Target, 2-amino-4-hydroxy-6-hydroxymethyldihydropteridine pyrophosphokinase from Spirochaetota: MEVVTLGLGANRSFNNSSPVQTLLLAVRALRTVLSDLRFSSVYQTGALYVTDQADFYNMIVRGGFEGSPQTLLSCIHDIENRYGRDRSQEVRNGPRTLDIDIELFGNTLVHQKNLIIPHERMLERAFVLVPLVEILRNSADTERSGLSLYESCLEREAVSAQKISKFLDAAEFQAQL

Starting design, a 76-residue minibinder: EDESDATIFLFMLEALQDYLETGKLPKIQIDEEDFEAIIENRGGEFYEEYGSETKEAAKKFFEYLKSRGLLRKRRR

Structure prediction before any mutation:
Amino acid sequence: MEVVTLGLGANRSFNNSSPVQTLLLAVRALRTVLSDLRFSSVYQTGALYVTDQADFYNMIVRGGFEGSPQTLLSCIHDIENRYGRDRSQEVRNGPRTLDIDIELFGNTLVHQKNLIIPHERMLERAFVLVPLVEILRNSADTERSGLSLYESCLEREAVSAQKISKFLDAAEFQAQL
Amino acid sequence: EDESDATIFLFMLEALQDYLETGKLPKIQIDEEDFEAIIENRGGEFYEEYGSETKEAAKKFFEYLKSRGLLRKRRR
């Protein structure tokens, strides 16, 4: 069993669910896949705003997983298909309302055509690092592997310039599960 | 772009540090040749913050893992 770290992102939903409702559904599904599941607050990312639909919301989920990274990827795809697929078929990459990325899989390094772990962009993304640091700071010292690396990455200008703010605290998210 | 290898390289260094502190070896699902190529990484510019010493450490770790038979190609 390995402790895995997943990045969840949601926007205005298929089926009229809010982004937070989409994240709640995803976390409920992930409870059946991961043991001892923990999660961060929900953060709103401030992309360069051109319209009112800059409502992308991110959180980190961590928990124990029994299986291979490839099995986890399959589980994630099933959850994304169930809760995050737009039924429109006009575009090959039709609009998504839910994305789940594998950020970390214990200390495992994977470099395959369709699976790279750790996630190749995690160290440049505030919407990964901010919630991840939140979880790690609230964890026992033995569970904080990588914290100093992530904190140093957040100090880089390319990352610190990214707009991100807490939208829904972890306790409030828990209350709605 | 060349930054796709930077993250795995940094985590190779983290795995080395963990090994030195705890004796725990990482699980690696990377072909031996790909692992070597990531360490030799042609993106030297974006690794400048970490310096040549970190690249040297990653090379030594690779050779150590290889000498222990801990890096094998998945064949068949």

The site on the target comprised a strand running from T108 to H111, a loop from P118 to E124, and a neighbouring surface around L149 and Y150. The binder laid its first helix against the loop and the adjoining hydrophobic residues, while its residues 25 to 30 ran alongside the strand. All structures and changes in binding described here were computed, and none was measured in the laboratory.

The first mutant was E14D/I38K/E49R. Binder E14 had rested against target L149 and binder I38 against target H111, while binder E49 had no lasting partner. Following these edits, predicted binding was greatly reduced, and the starting design remained the running best. The binder could no longer be placed on the target with confidence, so the contacts offered no way to apportion the loss.

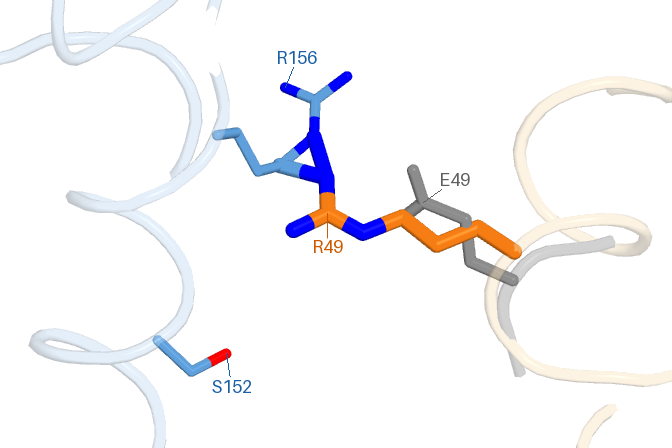
E49R with target S152 and R156, showing the old side chain in gray, the new one in orange and target residues in blue. Each close-up shows one of several predicted models, with close polar atoms joined by dashes; the discussion ignores those that don't recur across predictions.

In the starting design, binder E3 sat near the like charge of target E124. Binder Q29 hydrogen-bonded to target Q70, touched V110 and paired its backbone with L109 and H111. The mutant E3R/Q29M was predicted to be a tighter binder and became the running best. R3 formed a salt bridge with target E124 and lay against E120 and R121, despite the latter's positive charge. M29 met target P69, T108 and V110, keeping the backbone bond to L109. Turning repulsion into attraction and adding nonpolar contact were both plausible gains, though neither was tested alone.

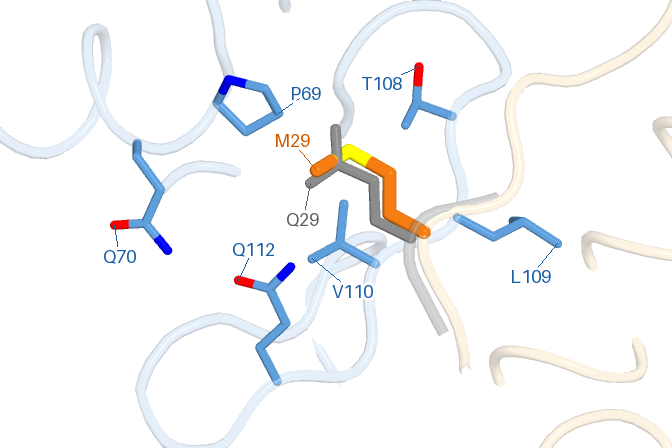
Q29M with target P69, Q70, T108, L109, V110 and Q112.

S4A removed a hydroxyl from the first helix, where the serine had hydrogen-bonded to target H111 and touched I116. Relative to the running best, the edit seemed in the model to favor complex formation, and it was kept. A4 settled against target E120. The hydrogen bond was evidently dispensable, perhaps because alanine suits a helix better and costs less to bury.

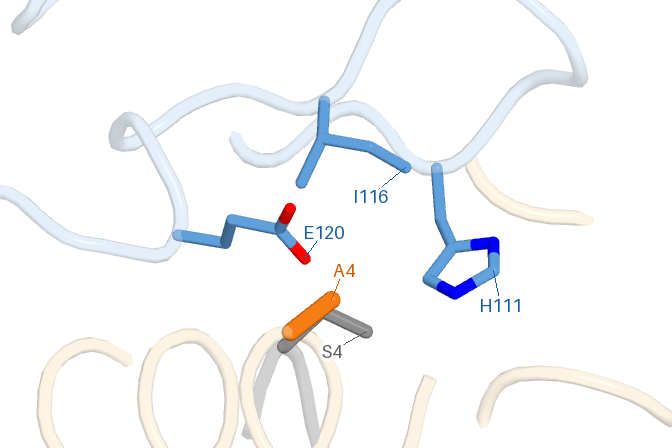
S4A with target H111, I116 and E120.

K24H/L25N/K27S altered the binder loop beside the strand. K24 had grazed target N107, and L25 had made a backbone hydrogen bond to it. K27 had formed a salt bridge with target E2 while contacting T108 and L109. In this mutant, the predicted interaction was strongly disfavored, and the edits were dropped. S27 preserved the T108 and L109 contacts, but the salt bridge and both links to N107 were gone. The loop may have been less well anchored, though no single edit could be blamed.

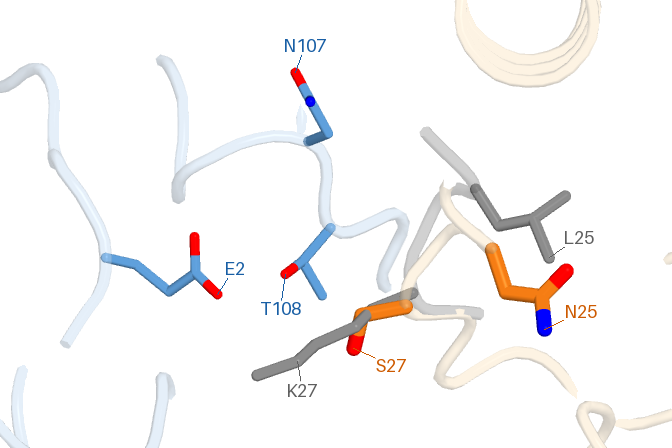
K27S and L25N with target E2, N107 and T108.

Binder F35, in the second helix, leaned on target L109. With F35Q swapped in, the design ended up a much weaker binder by prediction and was set aside. Q35 made no persistent contact, and binder I30 lost touch with target V110. The aromatic ring probably both covered the leucine and braced the binder's adjacent loop, tasks ill suited to a polar amide.

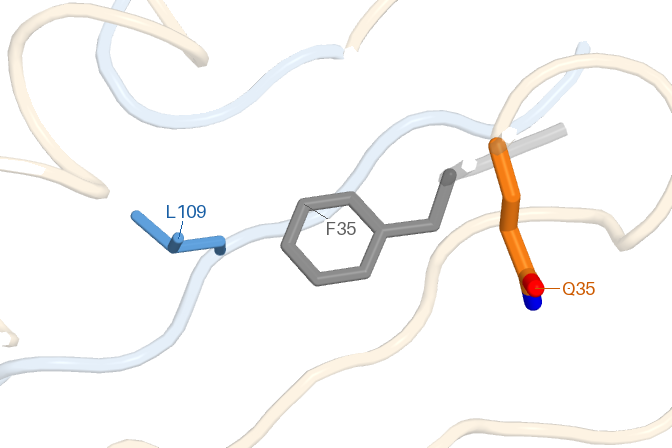
F35Q with target L109.

D5E lengthened a binder side chain that had hydrogen-bonded to target H111. Predicted affinity turned out essentially unchanged, and D5 stayed. The glutamate only brushed the histidine, suggesting that this hydrogen bond contributed little.

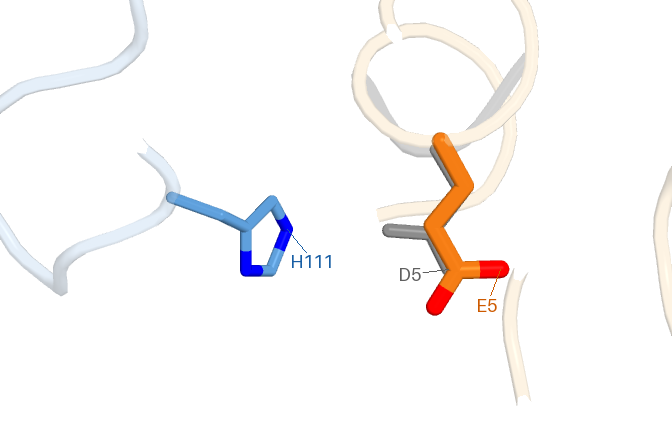
D5E with target H111.

F11H replaced a binder ring that nestled among target L104, P118, M122, L123, L149 and Y150. Following the edit, modelled binding was about the same, so the running best retained F11. The histidine kept P118, L123 and Y150 as neighbours and added a hydrogen bond to Y150. That bond, with small shifts along the helix, may have offset the lost hydrophobic contact.

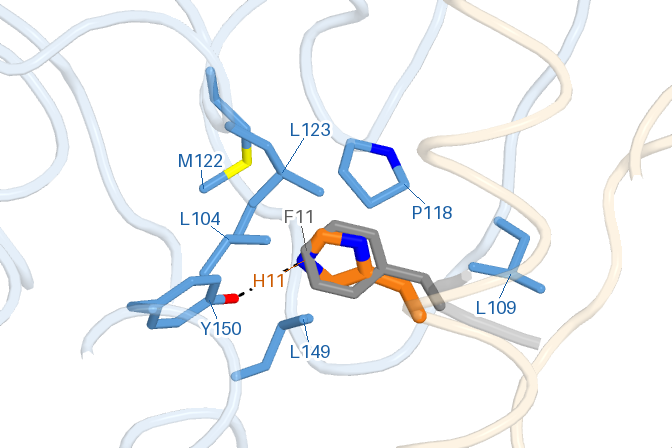
F11H with target L104, P118, M122, L123, L149 and Y150.

Next came E1S, at the binder's N-terminus, where the glutamate had no regular partner. The resulting design was predicted to bind more tightly and became the running best. S1 hydrogen-bonded to target E120. A small neutral donor probably suited this acidic neighbourhood better than another carboxylate.

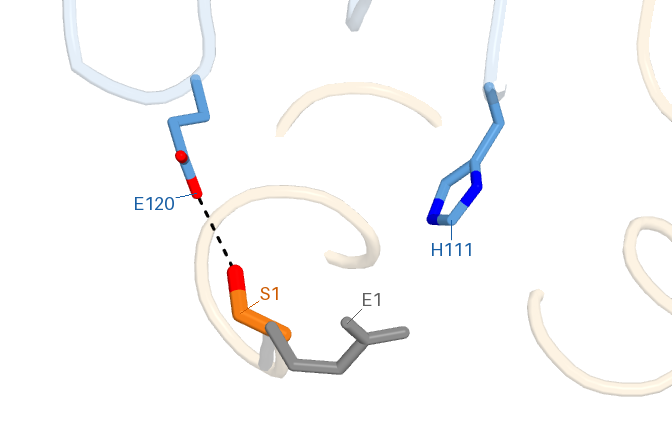
E1S with target H111 and E120.

A4L enlarged a binder residue that by then touched target I116 and E120. Relative to the running best, it appeared in the prediction to disfavor complex formation strongly, and A4 was retained. Leucine reached target H111 as well, but the binder lost its contacts from S1 to E120, I8 to H111 and L25 to N107. The extra bulk seemed to wedge the helix out of position.

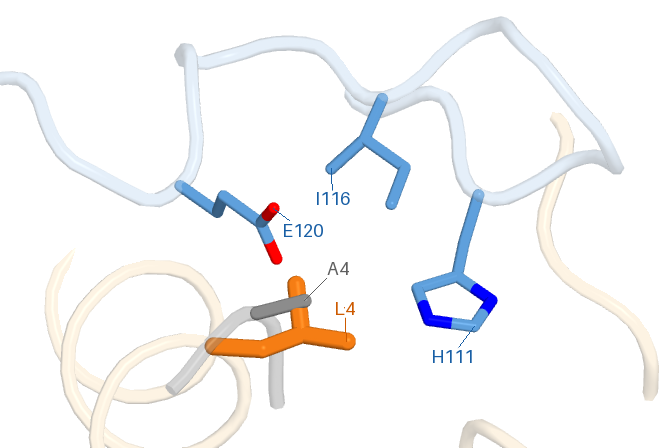
A4L with target H111, I116 and E120.

F11H/E14Q/I28V combined the histidine at the binder's hydrophobic contact with changes to E14, which had touched target L149, and I28, which had touched target L109. In this mutant the computed interaction was favored, and all three edits were carried forward. H11 again hydrogen-bonded to target Y150, Q14 moved against G146, and V28 only skimmed L109. Binder T7 and Y47 gained contact with target L123, and binder L10 with L149. Since F11H alone had been neutral, the gain probably required at least one of its companions, perhaps through a better seating of the helix.

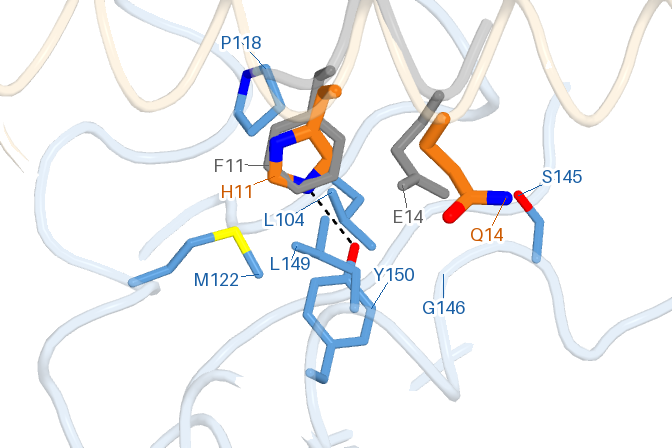
F11H and E14Q with target L104, P118, M122, G146, L149 and Y150.

A4F/L10M changed two residues of the first helix: A4, beside target I116 and E120, and L10, against target L123 and L149. With these swapped in, the design was predicted to be a far weaker binder and was discarded. M10 kept the leucine's partners. F4 reached target H111, while the hydrogen bonds from binder S1 to E120 and D5 to H111 disappeared. The resemblance to A4L pointed to crowding at position 4, although L10M could not be cleared.

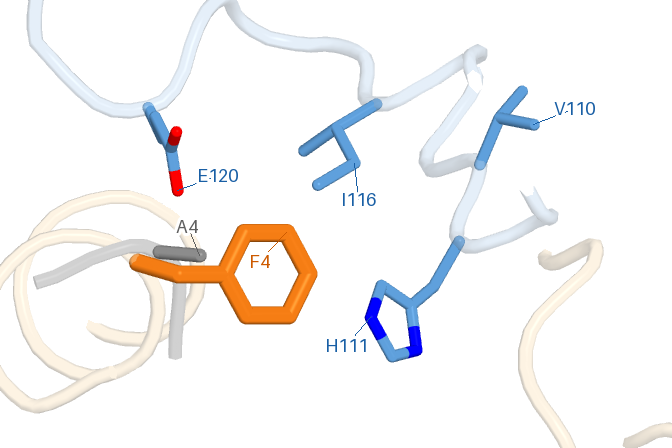
A4F with target V110, H111, I116 and E120.

L10A/D18E/V28A trimmed binder L10, which bridged target L123 and L149, and V28, at the edge of target L109. It also extended D18, which hydrogen-bonded to target S145. Predicted affinity turned out much lower, and the running best stood. A10 no longer reached L123, E18 only grazed N107 and S145, and A28 remained marginal. Lost hydrophobic cover and the missing hydrogen bond could each have contributed.

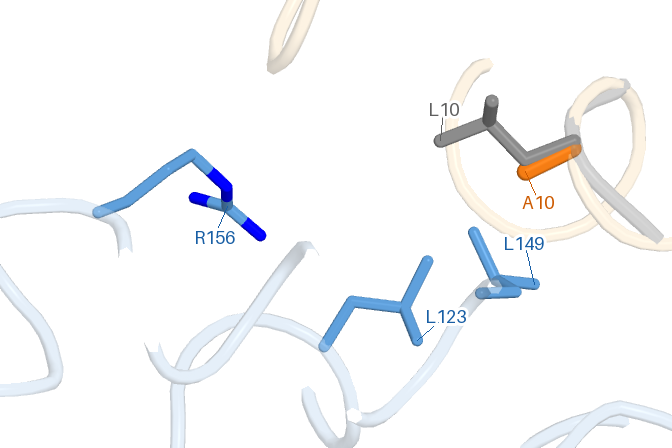
L10A with target L123, L149 and R156.

R3Y replaced the binder arginine that lay along target E120 and R121 and formed a salt bridge with E124. Following the edit, predicted binding was reduced, so R3 stayed. Tyrosine kept the same neighbours but offered E124 only a hydrogen bond. Farther away, binder Y47 lost its bond to E124 and binder E48 its salt bridge with target R156. Positive charge thus appeared to matter at position 3, beyond simply filling the space.

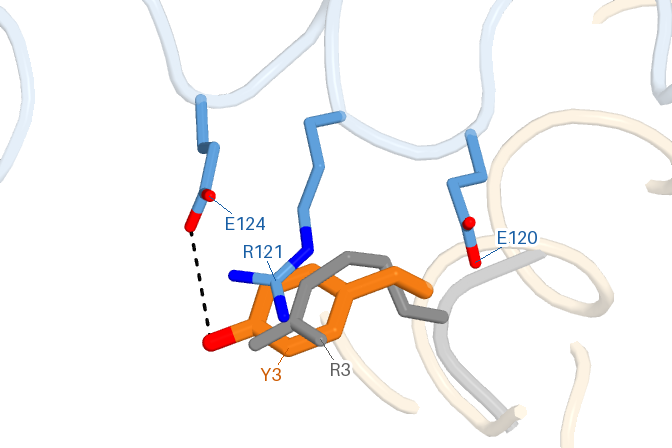
R3Y with target E120, R121 and E124.

Binder I30 sat against target L109, V110 and H111. The mutant I30M was modelled as a looser binder than the running best and was not kept. Methionine touched the same residues, so local contacts did not explain the decline, although the distant salt bridge from binder E48 to target R156 was among the links lost. The stiffer, branched isoleucine may have held the loop in better register.

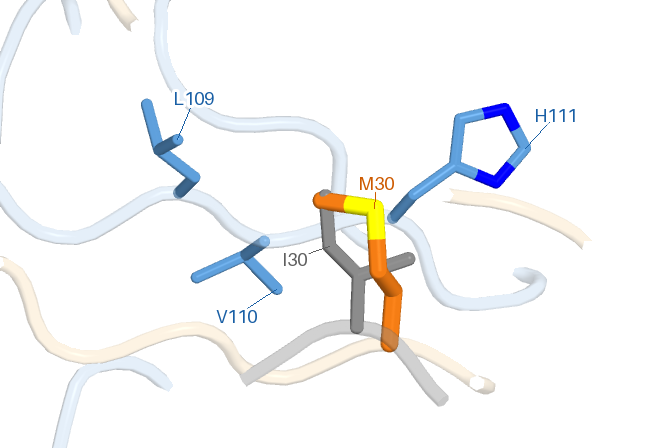
I30M with target L109, V110 and H111.

F46L/E48D shortened two residues in a later binder loop, where F46 had glanced off target E124 and E48 had paired with target R156. Relative to the running best, the edits seemed in the model to disfavor complex formation sharply, and both were dropped. Neither new residue held a contact, and the intervening Y47 lost target L123, E124 and R156. The whole loop apparently disengaged, whether through the shorter acid, the missing ring or both.

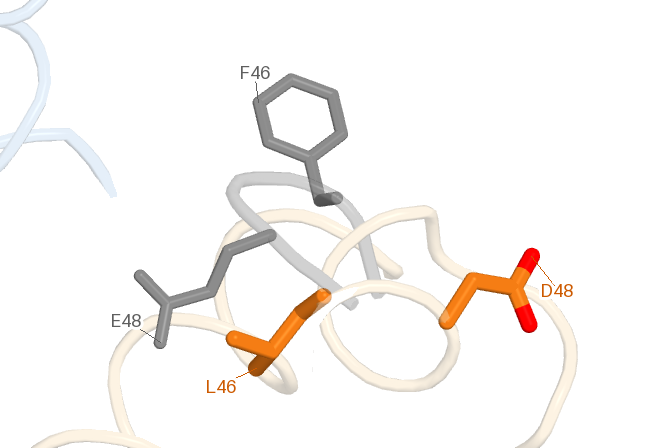
F46L and E48D, with the old binder laid onto the new pose and no target residue near enough to draw.

S1K put a positive charge where binder serine had hydrogen-bonded to target E120. In this mutant the predicted interaction was heavily disfavored, and S1 was retained. Lysine found no stable partner, and the links from binder Y47 to target E124 and binder E48 to target R156 also vanished. Opposite charge was not enough, possibly because a long, mobile side chain could not reproduce serine's short-range geometry.

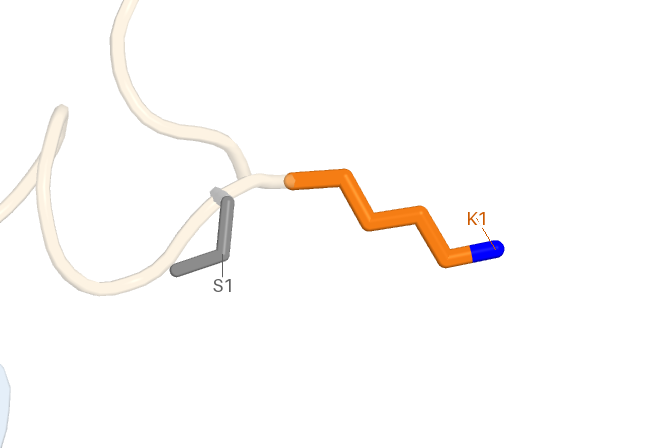
S1K, with the old binder laid onto the new pose and no target residue near enough to draw.

H11F/I39V/Y47E changed binder H11, hydrogen-bonded to target Y150; I39, which had no consistent target contact; and Y47, which touched target L123, E124 and R156. With these swapped in, the design ended up a weaker predicted binder and was passed over. F11 regained target L104 and M122 but lacked the bond to Y150, and neither V39 nor E47 engaged the target. Binder E49 took over the R156 salt bridge from E48. Because the two rings at position 11 had earlier performed alike, losing the tyrosine was a likely cause, though an unproven one.

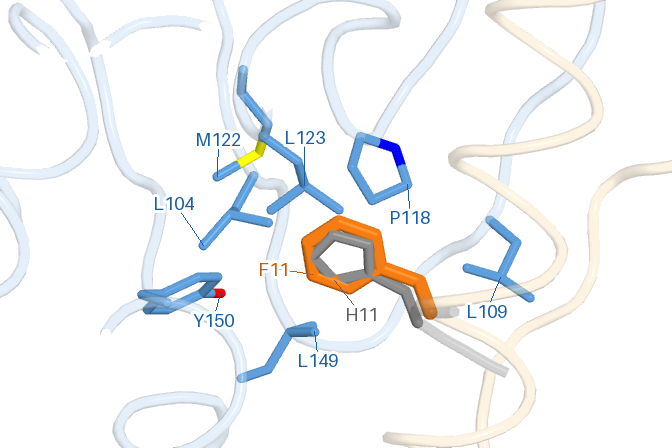
H11F with target L104, P118, M122, L123, L149 and Y150.

M29I introduced branching at a binder residue that touched target T108 and V110 and paired its backbone with L109. Predicted affinity turned out lower, and M29 stayed. Isoleucine kept those contacts and added target Q112 and a backbone bond to H111. However, binder Y47 and E48 lost their hold on target E124 and R156, hinting that the local gain tilted the binder at the expense of its other edge.

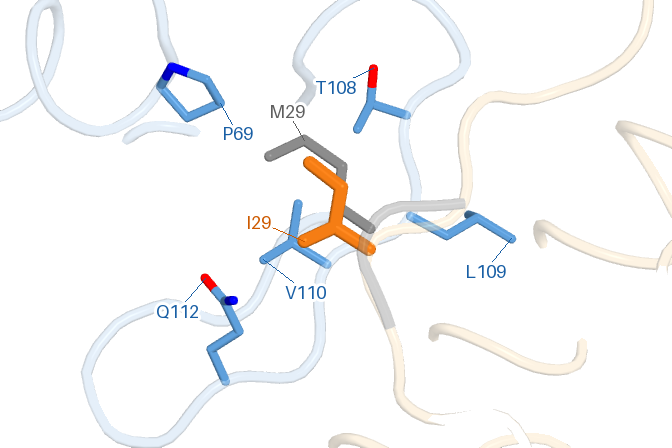
M29I with target P69, T108, L109, V110 and Q112.

The best design overall carried E1S/E3R/S4A/F11H/E14Q/I28V/Q29M. It had a confidently modelled interface and was predicted to bind far better than the start.

Final design: SDRADATIFLHMLQALQDYLETGKLPKVMIDEEDFEAIIENRGGEFYEEYGSETKEAAKKFFEYLKSRGLLRKRRR

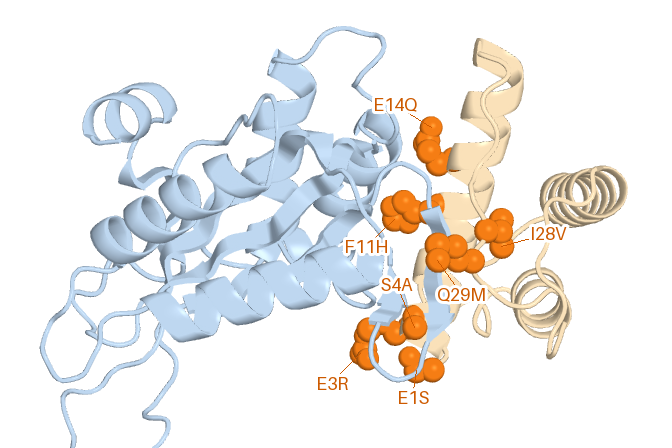
The final complex, with the target in pale blue, the binder in pale orange and side chains differing from the start as orange spheres.

For this target, the predictions favored a binder helix that met the acidic E120 and E124 with serine at position 1, arginine at 3 and a compact alanine at 4. Farther along, binder L10 and a ring at 11 covered the hydrophobic surface around target L123 and L149. Histidine and phenylalanine both served at 11, with histidine adopted alongside Q14 and V28. Beside the target strand, the predictions favored backbone pairing with L109 through binder K27 and M29, with isoleucine at 30 and phenylalanine at 35 providing nonpolar support. At the other edge, binder Y47 and E48 held target E124 and R156, and several poorer mutants lost these links even when edited elsewhere.

The choices to avoid, by the same predictions, were bulk at position 4, lysine at 1, tyrosine in place of R3, glutamine at 35, and exchanging methionine and isoleucine at 29 or 30. Combined edits to the loops at 24 to 27 and 46 to 48 also fared badly. Extra contacts at one residue were a poor guide when the rest of the interface loosened to accommodate them.